# Tuning a minibinder against a Burkholderiales acyl-CoA thioesterase

The target was an acyl-CoA thioesterase from Burkholderiales: MKLDLPSDIVRVHHCDIPTRWGDMDAFQHINNAIYFRYMESARIEMLQDLYATQPGAAEAVAPGTGPVVINAFCNFLAQITHPATLRVTHFLGEIGRSSFDTYITMARTDAPDVPLARGGATVVWVHYEAGKAIALPAPLRQALVTLRESGGVPAPAESLA

The starting design was a 90-residue minibinder: GYDLADAEDAAAYRRIAERALPRLRRYYERNAAEAGDIRVEDVEVDIEGNHVILSITMRALDPDGGFGPNLWANERFTLDEFAALLRRIQ

Structure prediction before any mutation:
């Protein structure tokens, strides 16, 4: 199955993730499954930064509840060898009652215009023991809606005039 | 050599790549195991334009044995890149 980024998305975050020697397979390329860990790390940072803008947001998360990814995809456009630093840019798609869609692009920080990967993940808020979807915490949902309504965040200033 | 833009060459090369699927699957299974508790469920090959596409369907597993997410990876190779991969995984 091949998925791709929809057109109705907004840029919301980026972070830079250095590769590690241990991320390479025996053939000196970054192990393809490790990219999902880079996506996960970037997603956690995005959520943490969103919570930082919403006082009381962390306290609104009921015990035993939290996010899960129900699916993720990654289209690899070029192979990478360590060392590299990857800029993972997050985009926000549709926001539901219990879920939201995220998308990413990856590029090296030293070659930001050369795409290495595109992917995405659907996040669902759940009660872990019950295995049931529940509503997104209200402060989180409001932060996500506000980002979409504002058109997201501008691209990083890469230009040096 | 093969010109993947030619339909006969693409069909012939697809059969070559399909014969390599057992080796390719072992390679991706090793990668998945090294990355964590990830199980490879399928590896498929296709030809799109001048590229070989490997589609890898995986499932992440929780440490407690529960279900994790479904994961789909698509890796795109030129002919030279794919040939190099096959030589490495012999």
């Amino acid at each position: 199955m091949k998925l791709d980024l929809p057109s109705d998305i907004v840029r919301v975050h980026h972070c830079d993730i250095p590769t590690r020697w241990g991320d390479m397979d025996a053939f000196q390329h970054i192990n393809n499954a490790i990219y999902f860990r880079y996506m996960e790390s970037a997603r956690i940072e995005m959520l943490q930064d969103l919570y930082a803008t919403q006082p009381g947001a962390a306290e609104a998360v009921a015990p035993g509840t939290g996010p899960v990814v129900i699916n993720a995809f990654c289209n690899f456009l070029a192979q990478i060898t360590h060392p590299a630093t990857l800029r993972v840019t997050h985009f926000l798609g549709e926001i539901g009652r219990s879920s939201f869609d995220t998308y990413i692009t990856m590029a090296r920080t030293d070659a930001p215009d050369v795409p290495l990967a595109r992917g995405g993940a659907t996040v669902v808020w759940v009660h872990y023991e019950a295995g049931k979807a529940i509503a997104l915490p209200a402060p989180l949902r409001q932060a996500l809606v506000t980002l979409r309504e504002s058109g997201g965040v501008p691209a990083p200033a890469e230009s040096l005039a | 050599g093969y010109d993947l833009a030619d339909a006969e060459d693409a069909a012939a090369y697809r059969r070559i790549a399909e014969r390599a699927l057992p080796r390719l699957r072992r390679y991706y299974e090793r990668n998945a195991a090294e990355a964590g508790d990830i199980r490879v469920e399928d590896v498929e090959v296709d030809i799109e334009g001048n590229h070989v596409i490997l589609s890898i369907t995986m499932r992440a597993l929780d440490p407690d044995g529960g279900f994790g997410p479904n994961l789909w990876a698509n890796e795109r190779f030129t002919l030279d890149e794919f040939a190099a991969l096959l030589r490495r995984i012999q």

Every structure and outcome here reflects how a prediction model saw the interface, and none was measured in a lab.

## N70D

Replacing Asn70 with aspartate in the binder's third strand left predicted binding about the same. Both residues hydrogen bonded to target Ile70 and Ala72 backbone to backbone, which may explain why a new side-chain charge mattered little. The starting design remained the running best.

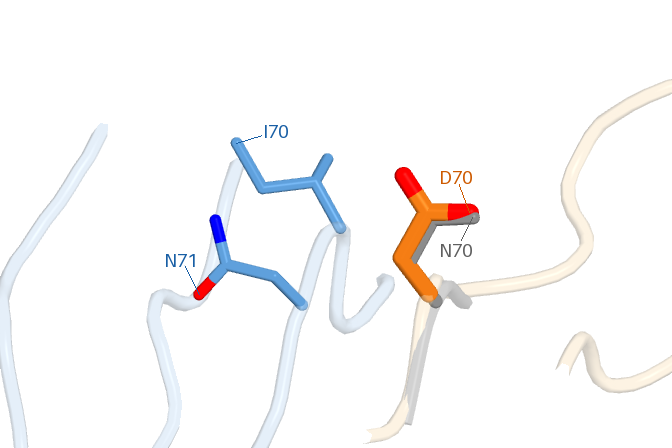
N70D with target Ile70 and Asn71, showing the old side chain in gray, the new one in orange and target residues in blue. Dashes in these pictures mark polar contacts in a single prediction; the discussion ignores those that don't recur across predictions.

## N74R

Farther along that strand, N74R ranked level with the running best. Arginine gave up the asparagine's hydrogen bonds to target Asn75 and the backbone of target Met1. It still touched Asn75 and kept the backbone pairing with target Cys74 and Phe76, suggesting that the lost bonds were dispensable.

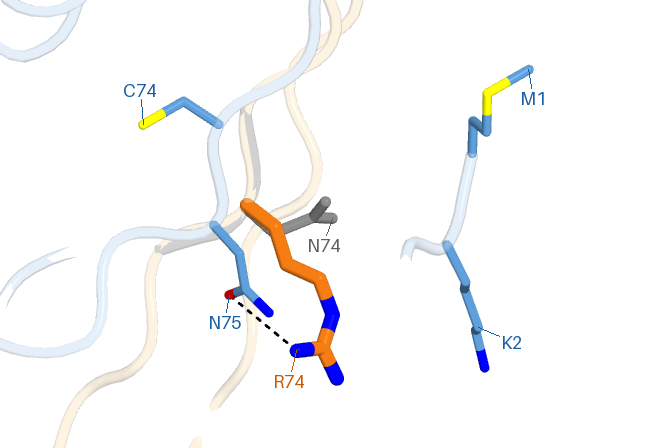
N74R beside target Met1, Lys2, Cys74 and Asn75.

## E75M

The replacement E75M, also in the third strand, made no appreciable difference to the ranking. Glutamate had rested against target Phe76, and the flexible, nonpolar methionine reached target Asn32 as well. Binder Asn74 also settled against target Met1, but the added contacts brought no predicted benefit.

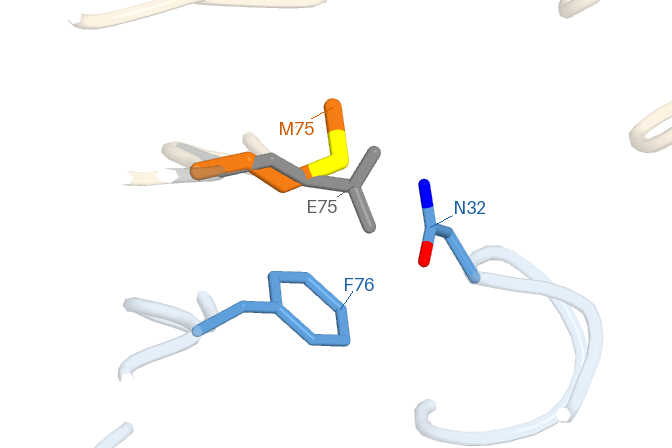
E75M with target Asn32 and Phe76.

## A73Y

A73Y was predicted to weaken binding sharply. The small alanine, midway along the binder's third strand, had nestled against target Phe36 and Phe76. Tyrosine kept those neighbours and added target Asn32 and Cys74, while binder Arg76 lost its backbone hydrogen bond with Phe76. The large ring probably crowded this spot and disturbed the strand pairing.

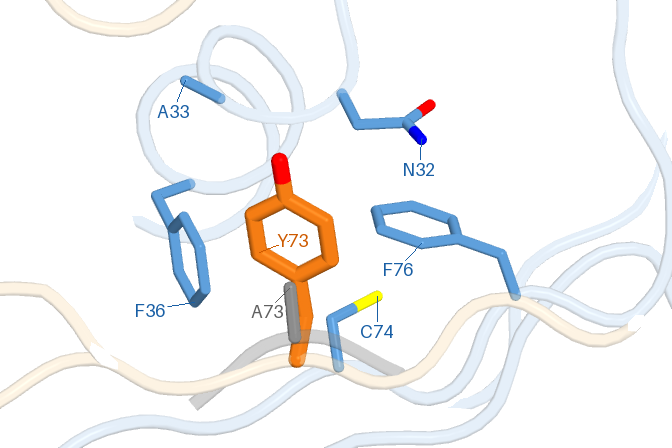
A73Y among target Asn32, Ala33, Phe36, Cys74 and Phe76.

## R88K

With R88K in its second helix, the binder was about as likely to bind as before, by the model. Lysine preserved the positive charge and the contact with target Phe27, but lacked arginine's hydrogen bond to target His29. The backbone bond between binder Arg76 and target Phe76 disappeared here too, so that loss alone seems unlikely to explain the A73Y result.

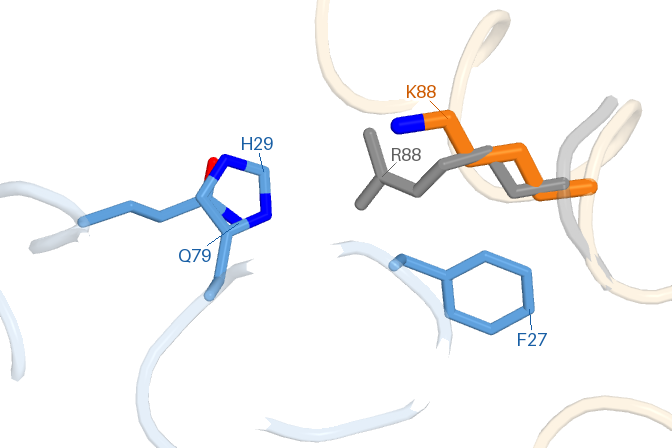
R88K near target Phe27, His29 and Gln79.

## W72Y and R88V

A variant combining W72Y in the third strand with R88V in the second helix was predicted to bind more tightly. Tryptophan had spread across target Met1, Leu3, Asn71 and Phe73. Of these, the smaller tyrosine kept only Phe73 in this structure, while its backbone stayed paired with target Ala72 and Cys74. Valine dropped the bond to target His29 and set a compact, nonpolar side chain against target Ala26 and Phe27.

Elsewhere, binder Asn31 gained a hydrogen bond to target Asp25, binder Phe77 met target Gln79, and binder Ile89 left target Phe27. Neither replacement could be credited alone, and both were carried into the new running best.

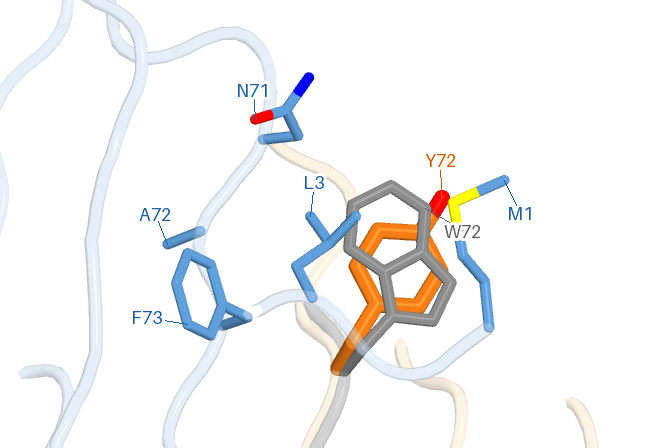
W72Y with target Met1, Leu3, Asn71, Ala72 and Phe73.

## L71G

The third-strand variant L71G ranked lower. Leucine had leaned on target Phe36, whereas glycine only grazed target Ala72. Binder Phe67 picked up Phe36 and binder Gly66 formed a backbone hydrogen bond to target Arg43, but binder Pro69 lost target Val69 and binder Asn70 lost its backbone bond with target Ile70. Glycine probably both removed useful hydrophobic bulk and loosened the strand.

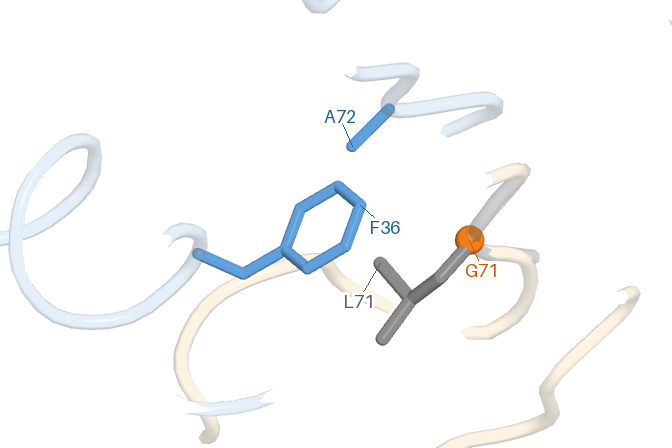
L71G beside target Phe36 and Ala72.

## L85F and V88R

Together, L85F and the reversion V88R in the second helix were predicted to weaken binding. Binder Leu85 and Val88 had both lain against target Phe27. The new phenylalanine found no consistent partner, and arginine merely brushed target Phe27 and His29. Binder Ile89 regained Phe27, but binder Asn31 lost its hold on target Asp25. The larger residues may have seated the helix poorly, though this variant could not separate their effects.

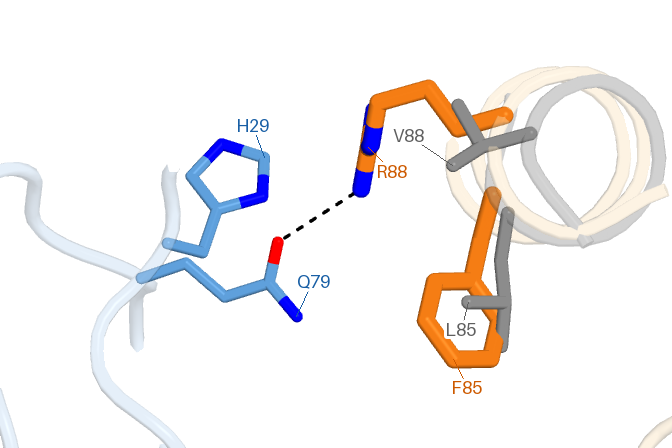
L85F and V88R with target His29 and Gln79, the old binder overlaid on the new pose.

## G36A and A73V

Pairing G36A in a loop with A73V in the third strand made the design far less likely to bind, by the model. Binder position 36 only skimmed target Arg37, before and after. Valine added target Asn32 and Phe76 to the Phe36 contact that alanine made in the running best, and binder Glu75 gained a hydrogen bond to Asn32.

However, binder Asn31 lost its own bond to Asn32, and binder Asn70 came unpaired from target Ile70. Crowding at position 73 would fit with A73Y, although losing the loop's flexible glycine may also have contributed.

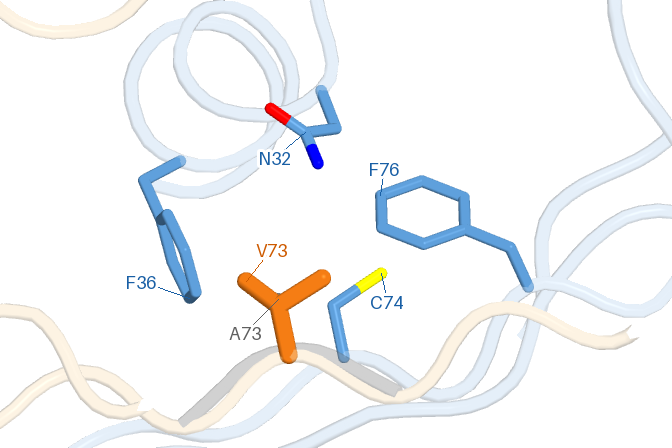
A73V among target Asn32, Phe36, Cys74 and Phe76.

## E75I

E75I was predicted to strengthen binding, and it joined W72Y and R88V in the running best. Where glutamate had touched target Phe76 from the third strand, isoleucine also met target Asn32. Binder Ala84 gained target Phe27, while some close packing by Tyr27, Tyr28 and Asn31 of the binder's first helix was lost.

Methionine had reached the same target residues without benefit in the starting design, so those contacts alone did not explain the gain. Isoleucine branches close to the backbone and favors strands, and may have held a nonpolar surface more steadily against the Phe76 ring.

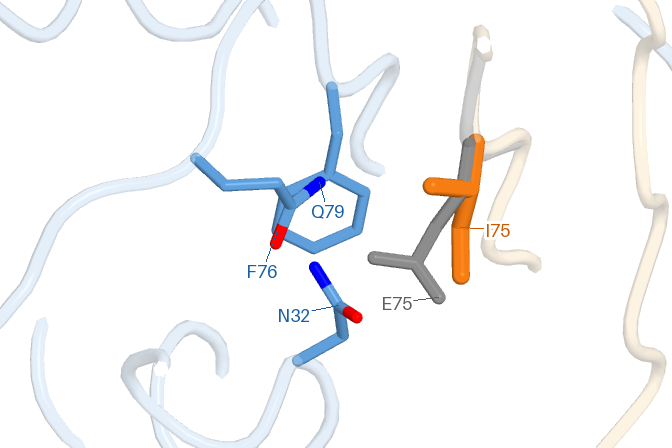
E75I with target Asn32, Phe76 and Gln79.

## Y27F

In the first helix, Y27F left the ranking essentially unchanged. Removing the tyrosine hydroxyl removed hydrogen bonds to target Asp25 and the backbone of target Phe27, but the ring stayed against Asp25. Binder Asn31 also drew against Asp25, and binder Asn74 lost its bond to target Met1. The hydroxyl appeared to be optional.

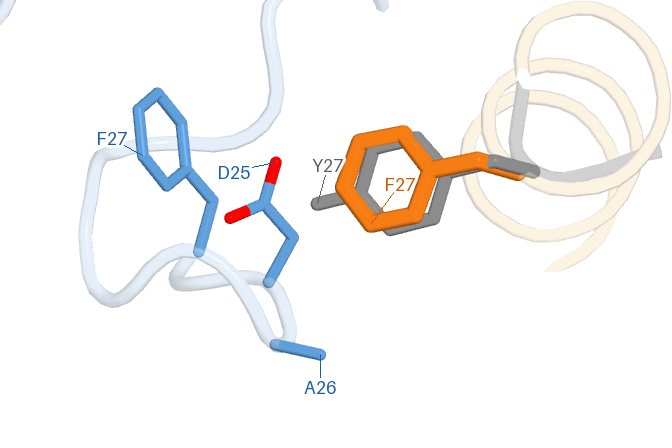
Binder Y27F beside target Asp25, Ala26 and Phe27.

## Y27H

Y27H, at the same position, was predicted to bind about as tightly as the running best. Histidine touched and hydrogen bonded to target Asp25 but missed the backbone of target Phe27. The contacts of binder Asn31 and Asn74 changed as they had with phenylalanine. A ring beside Asp25, common to all these residues, may have been enough.

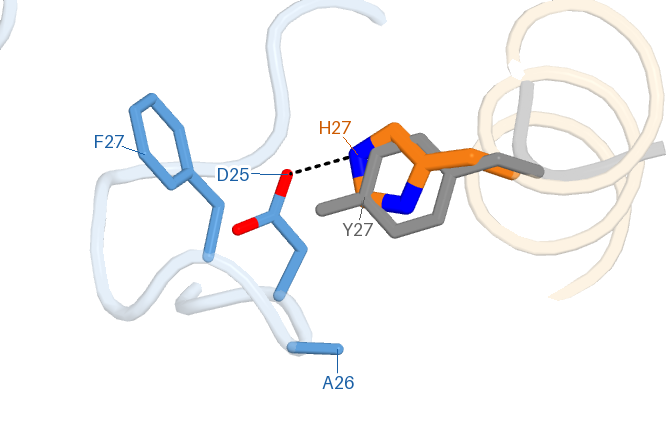
Binder Y27H beside target Asp25, Ala26 and Phe27.

## L85F

On its own, the second-helix replacement L85F ranked lower. Phenylalanine touched target Phe27 as leucine had, but binder Ala84 lost contact with that ring and binder Asn74 lost its bond to target Met1. A bulky, rigid side chain may have fitted this helix face less well. It could also account for the earlier setback alongside V88R, leaving arginine's part uncertain.

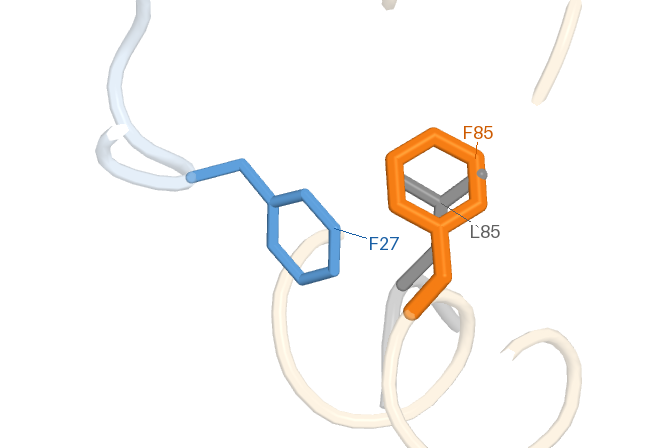
L85F with target Phe27.

## A73P

The A73P variant was predicted to bind more weakly. Proline retained alanine's contacts with target Phe36 and Phe76. Around it, binder Met58 shifted from target Phe36 to Ala33, binder Arg76 reached target Leu77, and binder Asn74 lost its bond to target Met1. Like tyrosine and valine, proline is larger than alanine and may have crowded the site. Its constrained backbone is also generally ill suited to a strand.

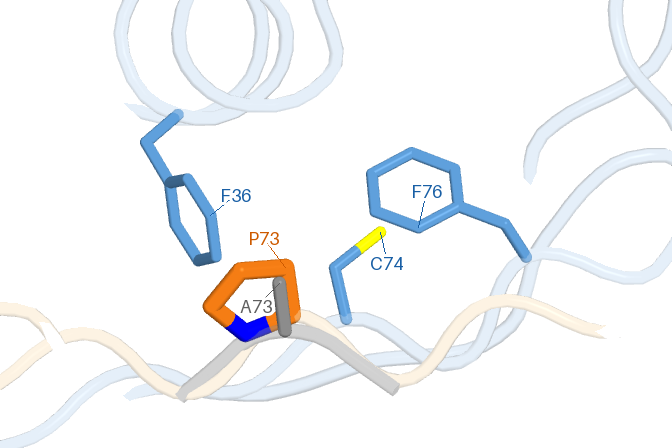
A73P among target Phe36, Cys74 and Phe76.

## R76L

Predicted binding held steady with R76L, late in the third strand. Leucine maintained the backbone bond with target Phe76 and added hydrophobic contacts with target Leu3 and Leu77, while the bond from binder Asn74 to target Met1 dropped out. The side chain's identity seemed to matter little here, and arginine was retained.

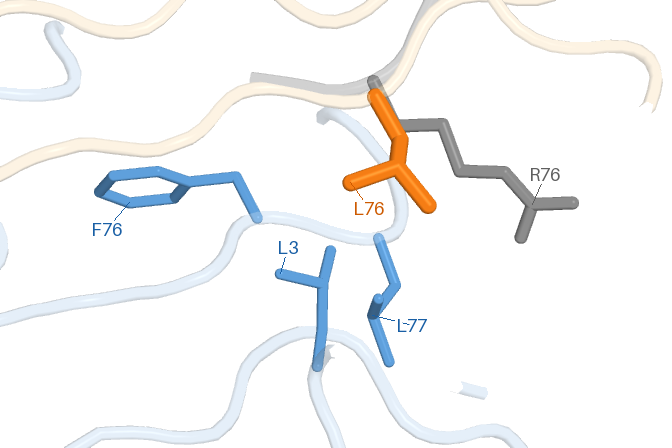
R76L near target Leu3, Phe76 and Leu77.

## N31E and N70D

Combining N31E in the first helix with N70D in the third strand made binding less likely, by the model. Binder Asn31 had hydrogen bonded to target Asp25. Glutamate kept the contacts with target Asn31 and added a hydrogen bond there, but placed its negative charge close to that of Asp25.

Binder Asp70 preserved the backbone pairing with target Ile70 and Ala72. Since N70D alone had been neutral in the starting design, repulsion at binder position 31 was the likelier cause.

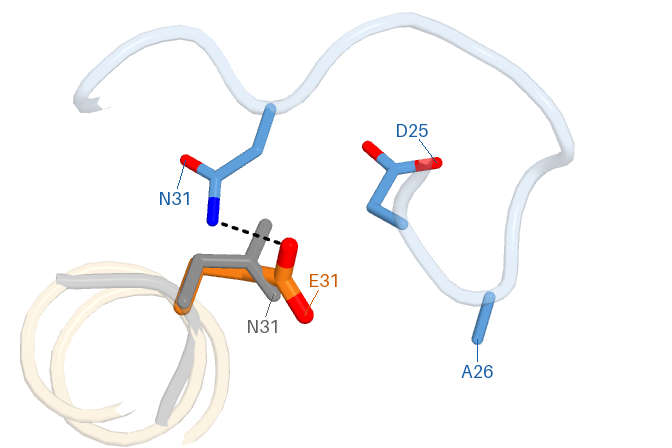
Binder N31E with target Asp25, Ala26 and Asn31.

## The final design

The overall best design carried W72Y, E75I and R88V. It ranked far higher than the starting design, and its interface was predicted with confidence.

Its sequence was: GYDLADAEDAAAYRRIAERALPRLRRYYERNAAEAGDIRVEDVEVDIEGNHVILSITMRALDPDGGFGPNLYANIRFTLDEFAALLRVIQ

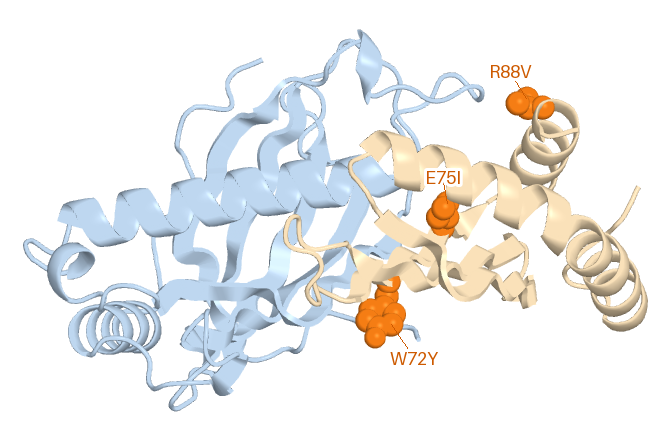
The final complex, with the target in pale blue, the binder in pale orange and the side chains from W72Y, E75I and R88V as orange spheres.

## What this target wants from a binder

The predictions favored a binder strand, positions 70 to 76, paired through its backbone with target Ile70, Ala72, Cys74 and Phe76. Binder positions 70, 74 and 76 tolerated the single replacements tried. Those facing target Phe36 and Phe76 were more selective, favoring a hydrophobic leucine at 71, a small alanine at 73 and a branched, nonpolar isoleucine at 75. On the strand's other face, an aromatic residue at 72 lay against target Phe73.

At the target loop holding Asp25 and Phe27, the favored binder had a neutral hydrogen bond donor at 31, leucine at 85 and a ring at 27, where tyrosine, phenylalanine and histidine ranked alike. Binder Val88 also met this loop, though its predicted benefit was seen only together with Tyr72.

The predictions argued against glycine at binder position 71, larger residues or proline at 73, phenylalanine at 85 and, probably, a negative charge beside target Asp25. They favored side chains that fitted the space and suited the strand over those that simply touched more of the target.